Q: The target is a DUF6894 domain-containing protein from Sphingomonadaceae.

Target sequence: MPRYYFHVEDGQSYTDLQGTELDDLQAARRQAVRFAGSLLADQPEQFWGAGEWTMNVADEEGRTLFTLSFHASGPAEESKVGDTAHSR

Starting nanobody, numbered sequentially along the chain: QVQLVESGGGLVQAGGSLRLSCAASGSISYYVERGWYRQAPGKQRELVAAIRLSGKINYADSVKGRFTLSRDNAKNTVYLQMNSLKPEDTAVYYCNVDTPGEYWGQGTQVTVSS

The two are predicted to dock like this:
Amino acid sequence: MPRYYFHVEDGQSYTDLQGTELDDLQAARRQAVRFAGSLLADQPEQFWGAGEWTMNVADEEGRTLFTLSFHASGPAEESKVGDTAHSR
Amino acid sequence: QVQLVESGGGLVQAGGSLRLSCAASGSISYYVERGWYRQAPGKQRELVAAIRLSGKINYADSVKGRFTLSRDNAKNTVYLQMNSLKPEDTAVYYCNVDTPGEYWGQGTQVTVSS
Repeated sequence: MPRYYFHVEDGQSYTDLQGTELDDLQAARRQAVRFAGSLLADQPEQFWGAGEWTMNVADEEGRTLFTLSFHASGPAEESKVGDTAHSR
Repeated sequence: QVQLVESGGGLVQAGGSLRLSCAASGSISYYVERGWYRQAPGKQRELVAAIRLSGKINYADSVKGRFTLSRDNAKNTVYLQMNSLKPEDTAVYYCNVDTPGEYWGQGTQVTVSS
């Protein structure tokens, strides 16, 4: 079975050295969502500390197969060209 | 692969105590839960106690106040202190780690005689 590596950046860098054997890419995608959801739900404060939370899923050669990203934005969080403009 | 090694099971009289240990091979720095399940003959496997990465612990109602789950991150080990044991606690106890994969120990027998 193929082996997949689930690396996480949540304000800290977690490198998956063990990897997990899964049937195929669809199985890896399902586990990525389950694992990400569980970690986010367990420590919601960790998410807000980093501002962005990512999981990079790689194969045995270290090639990125896909990335999950979670981020927060609000009315005042983004600016363009040094100016902030908010339409009402 | 992660390997889990259980120890501490055995035969004990009702009212006695046992301490189960589960050491994991390799580093498990990120996980959903770690803990213990049990299965008595003719019954379904049931949760006994599990600890989340955050440190939150969930106990089965039948063991609350009698069993204590703890972890030692430096030794990559979880412990189950079982006090005031009853014959109903007789089962095979399995260590579990829930990650992108799911890992189980081989099981350790706990037998509580009346």

The structures and binding outcomes discussed here come from a predictive model, not from measurement.

What does K56R in the binder's CDR2 do?

A: Predicted affinity is about the same. K56 only grazes the target's D42, while arginine forms a salt bridge with it. That charge pair brings no clear benefit, so the starting design remains the parent, the best design so far and the base for the next mutant.

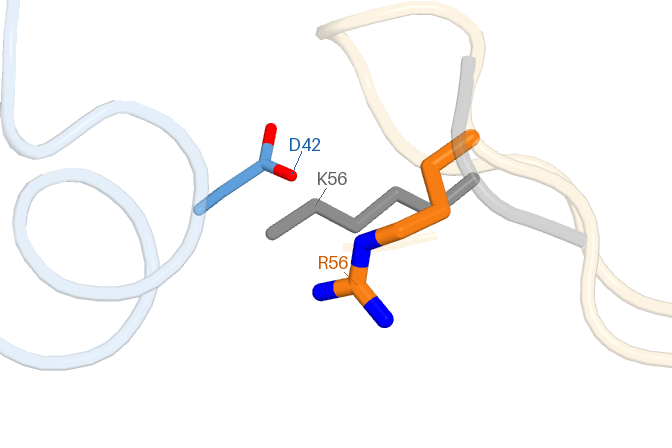
K56R beside target D42, with the old side chain in gray, the new one in orange and target residues in blue. The close-ups each come from a single predicted structure, whose polar contacts are dashed; only those that persist from model to model count as bonds in the text.

Q: What about S29N/Y30L in CDR1?

A: This mutant ranks better and becomes the parent. S29 rests against target Y14, whereas asparagine only brushes Y14 and T15. Binder Y30 lies against target V8, D10, Y14 and L39 and hydrogen-bonds to D10. Leucine gives up D10, keeps the others and adds F35. It may suit this hydrophobic patch between strands and helix better, but the two swaps come together, so neither can take the credit.

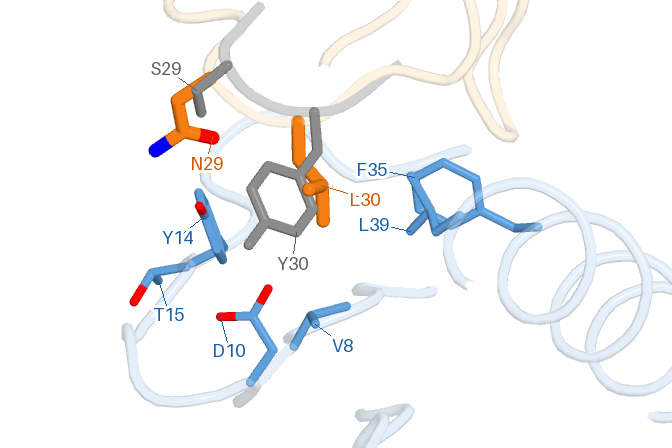
S29N/Y30L with target V8, D10, Y14, T15, F35 and L39.

Q: How does P100D in CDR3 fare?

A: It brings a large predicted loss. The parent's proline sits against the target's aromatic F6 and F35. With aspartate the model finds no reliable binding arrangement, plausibly because a charge is costly against those nonpolar rings.

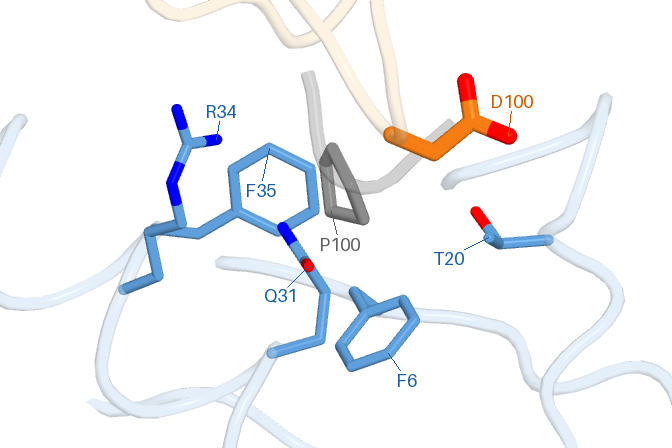
P100D near target F6, Q31, R34 and F35.

Q: And P100Q, which is uncharged?

A: It also ranks far worse, and its placement on the target is uncertain. Glutamine is longer and more polar than proline, so size or polarity may matter beside target F6 and F35 even without a charge.

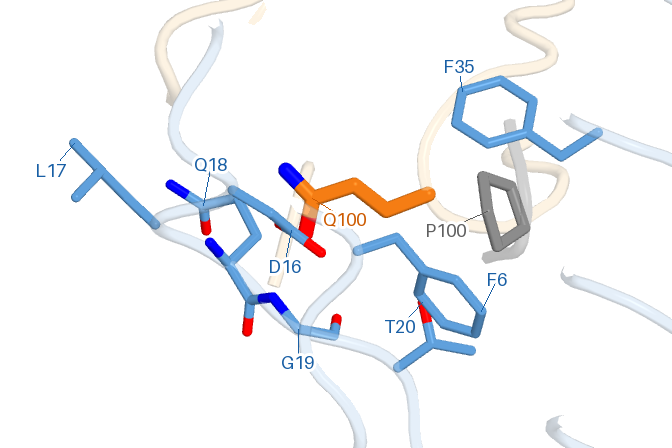
P100Q overlaid on the parent's pose, near target F6, Q18, T20 and F35.

Q: What happens with P100A?

A: The modelled interface improves, and this is the new parent. Alanine keeps proline's contacts with target F6 and F35 and adds a backbone hydrogen bond to Q31, while binder T99 now leans on F35. Alanine is small and nonpolar, and removing proline's ring frees the backbone NH and may let the loop settle against the helix.

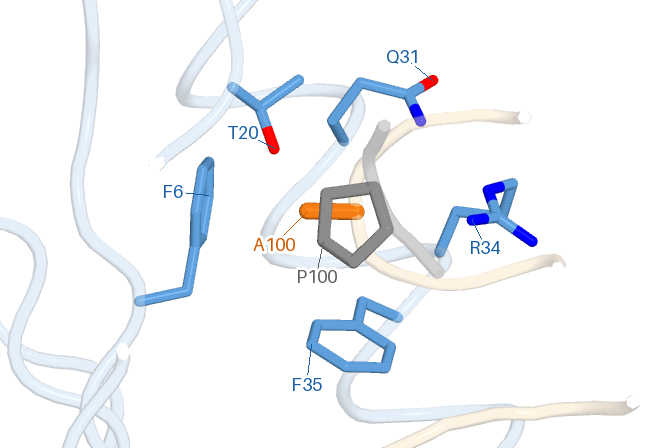
P100A with target F6, T20, Q31, R34 and F35.

Q: What does Y103S, at the end of CDR3, do?

A: Predicted affinity is much lower. Tyrosine hydrogen-bonds to the backbone of target G19, while serine makes no lasting contact, probably because it is too short. Other contacts shift too: binder V2 loses target Q18, and binder L30 trades L39 for F6. The tyrosine may help position the whole nanobody.

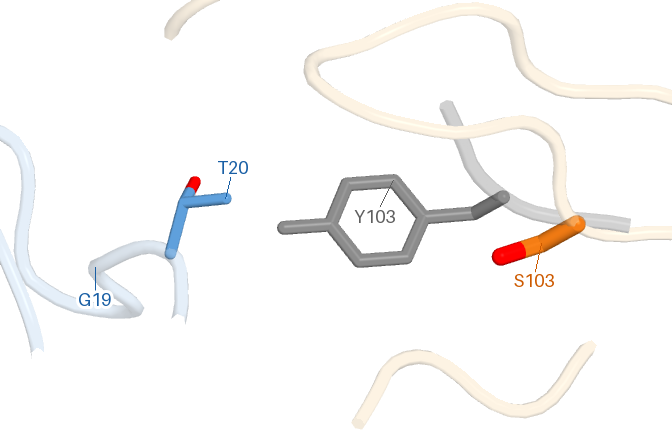
Y103S beside target G19 and T20.

Q: How about L30K/Y31W in CDR1?

A: The modelled interface deteriorates sharply. Lysine forms a salt bridge with target D10 and keeps Y14, but loses leucine's contacts with V8, F35 and L39. At binder position 31, tyrosine skims target F35 and L39, and tryptophan skims only L39. Leaving the hydrophobic patch uncovered is a likely cost, though the tryptophan may contribute.

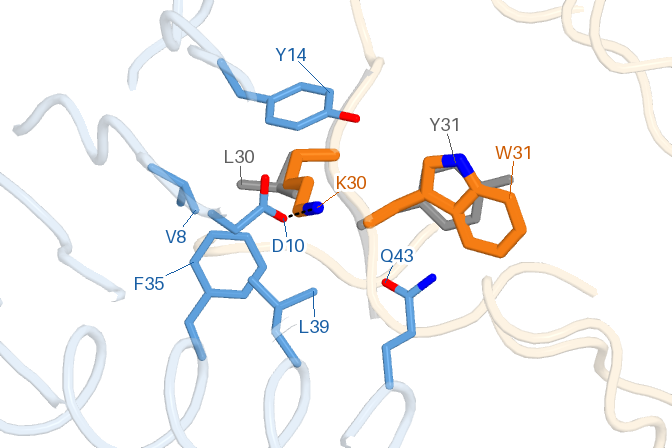
L30K/Y31W with target V8, D10, Y14, F35 and L39.

Q: And G26Y/L53Y, spanning CDR1 and CDR2?

A: The ranking hardly moves, and the parent stays. Y26 lies against target Q18, which glycine only grazes. Y53 brushes target Y14, D42 and Q43, much as leucine brushes L39, D42 and Q43. The added rings seem to be accommodated without any net benefit.

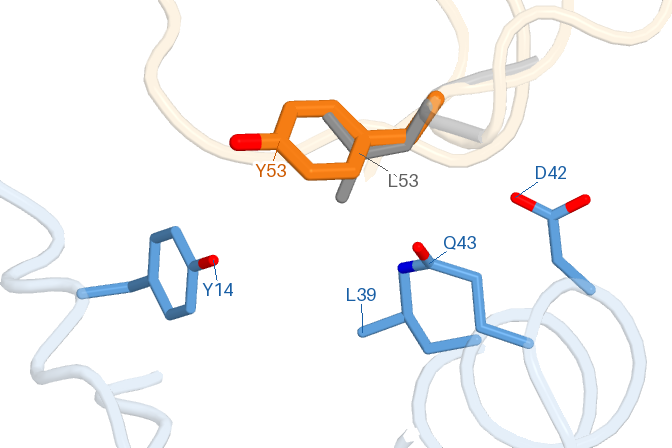
The L53Y swap with target Y14, L39, D42 and Q43.

Q: What does K56R do in the current parent?

A: Predicted affinity is again essentially unchanged, so lysine stays. Here K56 has no persistent target contact, and arginine only just reaches target D42. A hydrogen bond appears between binder Y103 and target T20, without a clear payoff. Position 56 looks peripheral.

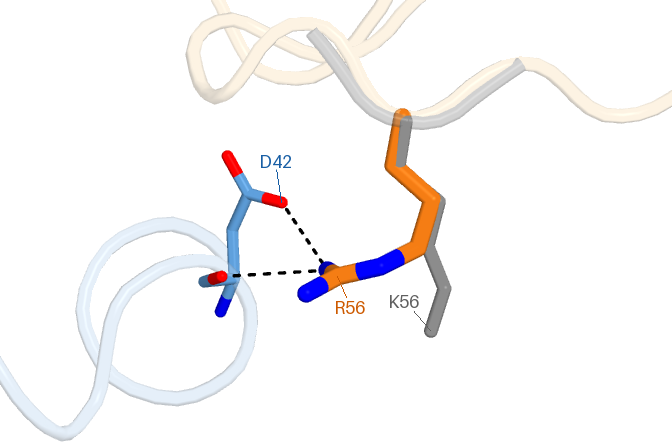
K56R in the current parent, near target D42.

Q: How does A100R in CDR3 turn out?

A: It ranks far worse. Alanine fits against target F6 and F35 and bonds to Q31 through the backbone, whereas the arginine mutant has no dependable modelled position. Together with aspartate and glutamine, this suggests a snug site that wants a small nonpolar residue.

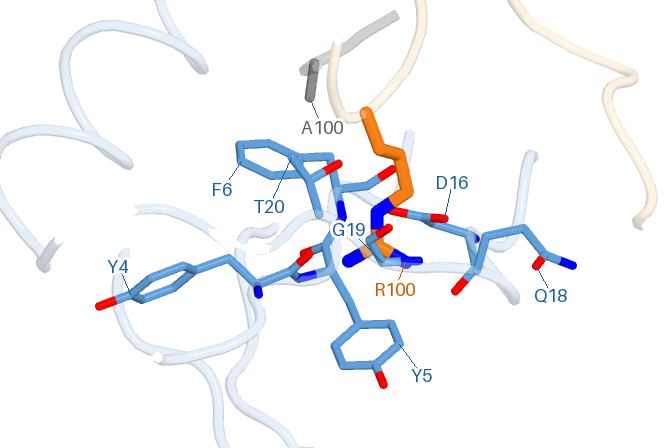
A100R overlaid on the parent's pose, near target F6, D16, Q18 and T20.

Q: What about L30F in CDR1?

A: The predicted loss is large. Phenylalanine meets the same target residues as leucine, V8, Y14, F35 and L39, while binder T99 loses F35. These contacts do little to explain so big a drop. The rigid ring may fit the patch less well than a branched side chain.

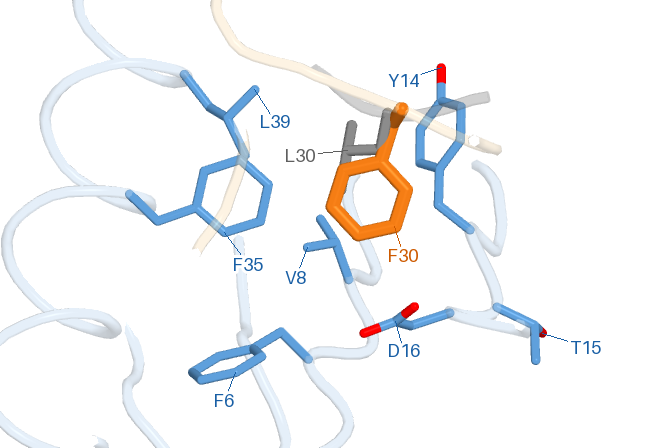
L30F among target F6, V8, Y14, F35 and L39.

Q: And S54Q in CDR2?

A: Predicted affinity is far lower. Serine hydrogen-bonds to target D42 through both backbone and side chain, and sits against Q43. With glutamine, the model cannot place the binder with confidence. The longer side chain may be unable to keep that close approach to the end of the helix.

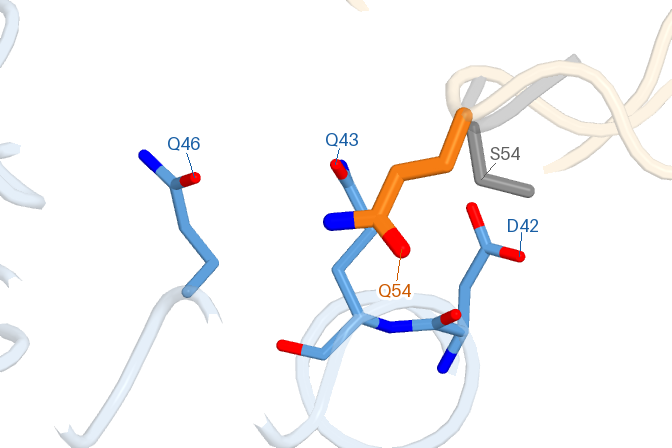
S54Q overlaid on the parent's pose, near target D42, Q43 and Q46.

Q: What comes of V32I/G101E, in CDR1 and CDR3?

A: This mutant ranks much worse. Isoleucine keeps valine's contacts with target F35 and S38. Glutamate, like glycine, only grazes target T20, and also comes near E21. Elsewhere, binder L30 loses L39, T99 loses F35 and S54 loses its backbone bond to D42, although R52 gains a hydrogen bond to S38. Extra bulk at 32, lost flexibility at 101 or repulsion from target E21 could each be responsible.

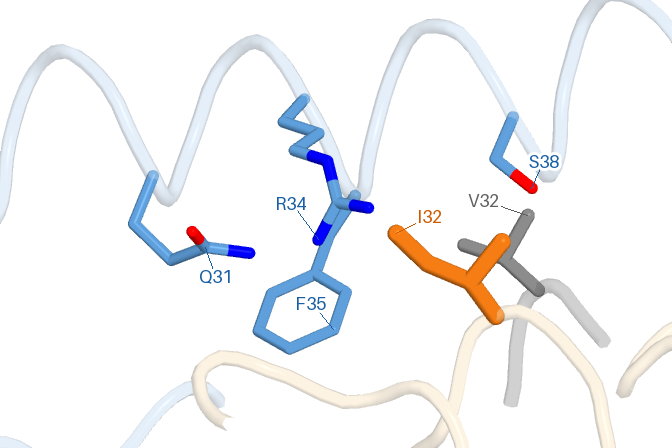
The V32I swap with target Q31, R34, F35 and S38.

Q: What does V32W do alone?

A: The modelled interface deteriorates badly. Valine sits against target F35 and S38, while tryptophan leaves F35 and lies on S38 and D42. Binder D98 and T99 also lose their salt bridge and backbone hydrogen bond to target R34. The large ring probably disturbs how the binder seats on the helix.

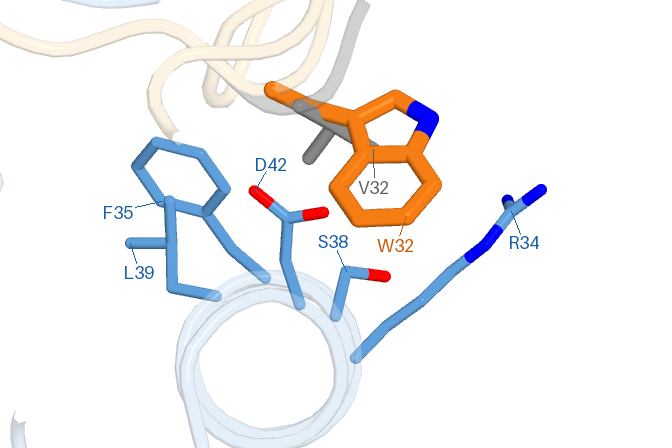
V32W with target R34, F35, S38, L39 and D42.

Q: And D98I in CDR3?

A: There is no clear predicted gain or loss, and the parent is kept. Isoleucine has no stable target contact, so the salt bridge to target R34 goes, along with binder T99's backbone bond to it. Binder A100 picks up target T20. The R34 links appear dispensable here, so their loss alone is unlikely to explain V32W.

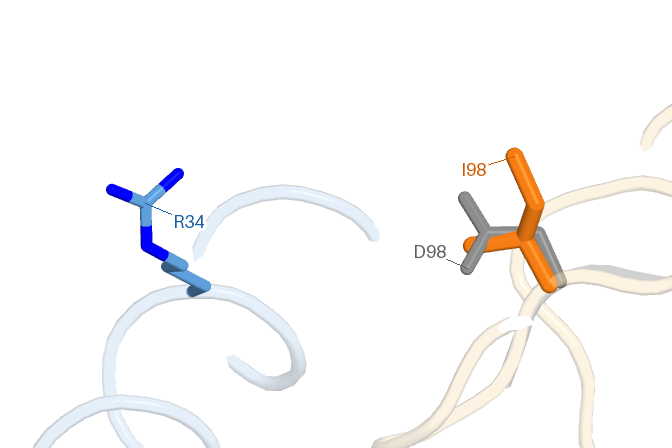
D98I beside target R34.

Q: How does L30S in CDR1 fare?

A: Predicted affinity is lower. Serine retains only target Y14, giving up V8, F35 and L39, and a new hydrogen bond from binder Y103 to target T20 does not make up for it. A small polar residue presumably leaves the hydrophobic patch underfilled.

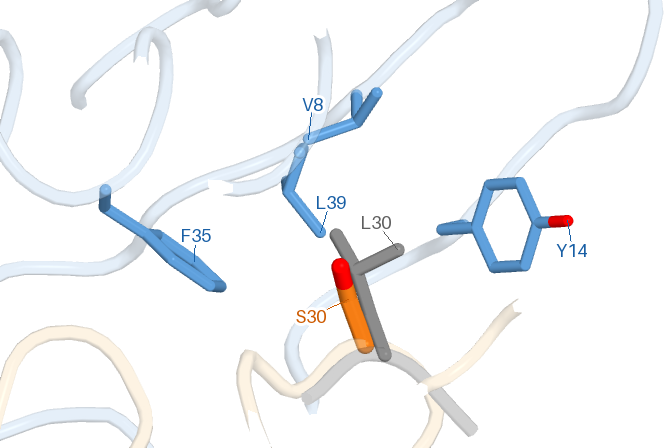
L30S with target V8, Y14, F35 and L39.

Q: What about S54N in CDR2?

A: It gives a predicted gain and becomes the parent. Asparagine lies against target D42 and hydrogen-bonds to it, though serine's backbone bond and Q43 contact go. Neighboring binder L53 takes these over, bonding to D42 through the backbone and nestling against D42 and Q43. Binder L30 and A100 lose target F35, yet the closer CDR2 fit seems to outweigh that. Asparagine is one carbon shorter than glutamine, which may be why it fits.

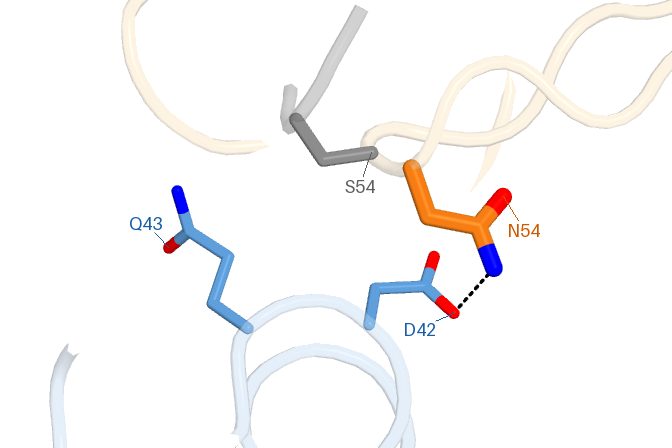
S54N beside target D42 and Q43.

Q: And R52K in CDR2?

A: It ranks worse, so arginine stays. Both side chains rest against target D42 and form a salt bridge with it. With lysine, however, binder L53 loses its hold on D42 and N29 loses target Y14, despite new contacts such as L30 with target F35. Arginine's broad, flat tip may support the loop's position in a way that charge alone does not.

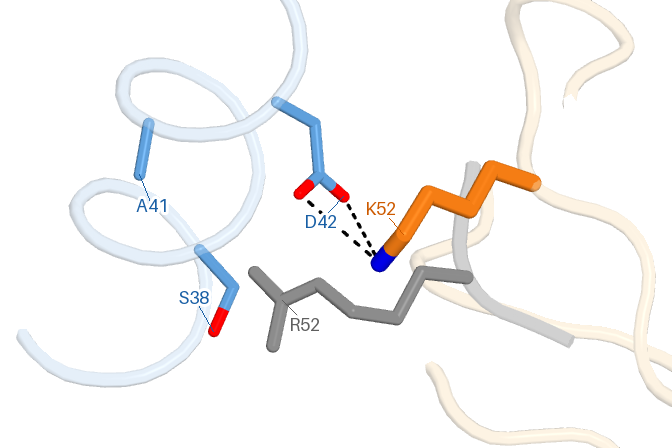
R52K with target S38, A41 and D42.

Q: Which design is best overall?

A: The one carrying S29N/Y30L/S54N/P100A. It ranks far better than the start, and its interface is predicted with confidence.

Final sequence: QVQLVESGGGLVQAGGSLRLSCAASGSINLYVERGWYRQAPGKQRELVAAIRLNGKINYADSVKGRFTLSRDNAKNTVYLQMNSLKPEDTAVYYCNVDTAGEYWGQGTQVTVSS

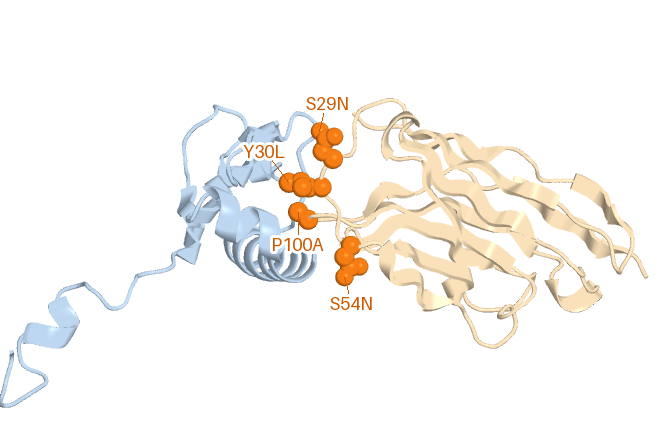
The final complex, with the target in pale blue, the binder in pale orange and the side chains that differ from the start as orange spheres.

Q: What does this target want from a binder?

A: The predictions favor closely sized nonpolar side chains on the target's hydrophobic face. That means leucine at binder position 30 against target V8, Y14 and L39, valine at 32 against F35 and S38, and alanine at 100 against F6, with a backbone bond to Q31.

Around that face they favor specific polar contacts. Binder R52, the L53 backbone and N54 gather around target D42, while binder Y103 reaches the backbone of target G19. Salt bridges from binder positions 56 and 98 make little predicted difference.

The predictions argue against charged or long polar residues at 100, phenylalanine or serine at 30, tryptophan at 32, glutamine at 54, lysine at 52 and serine at 103. On this surface, the fit of a side chain appears to matter more than added bulk or an extra charge pair.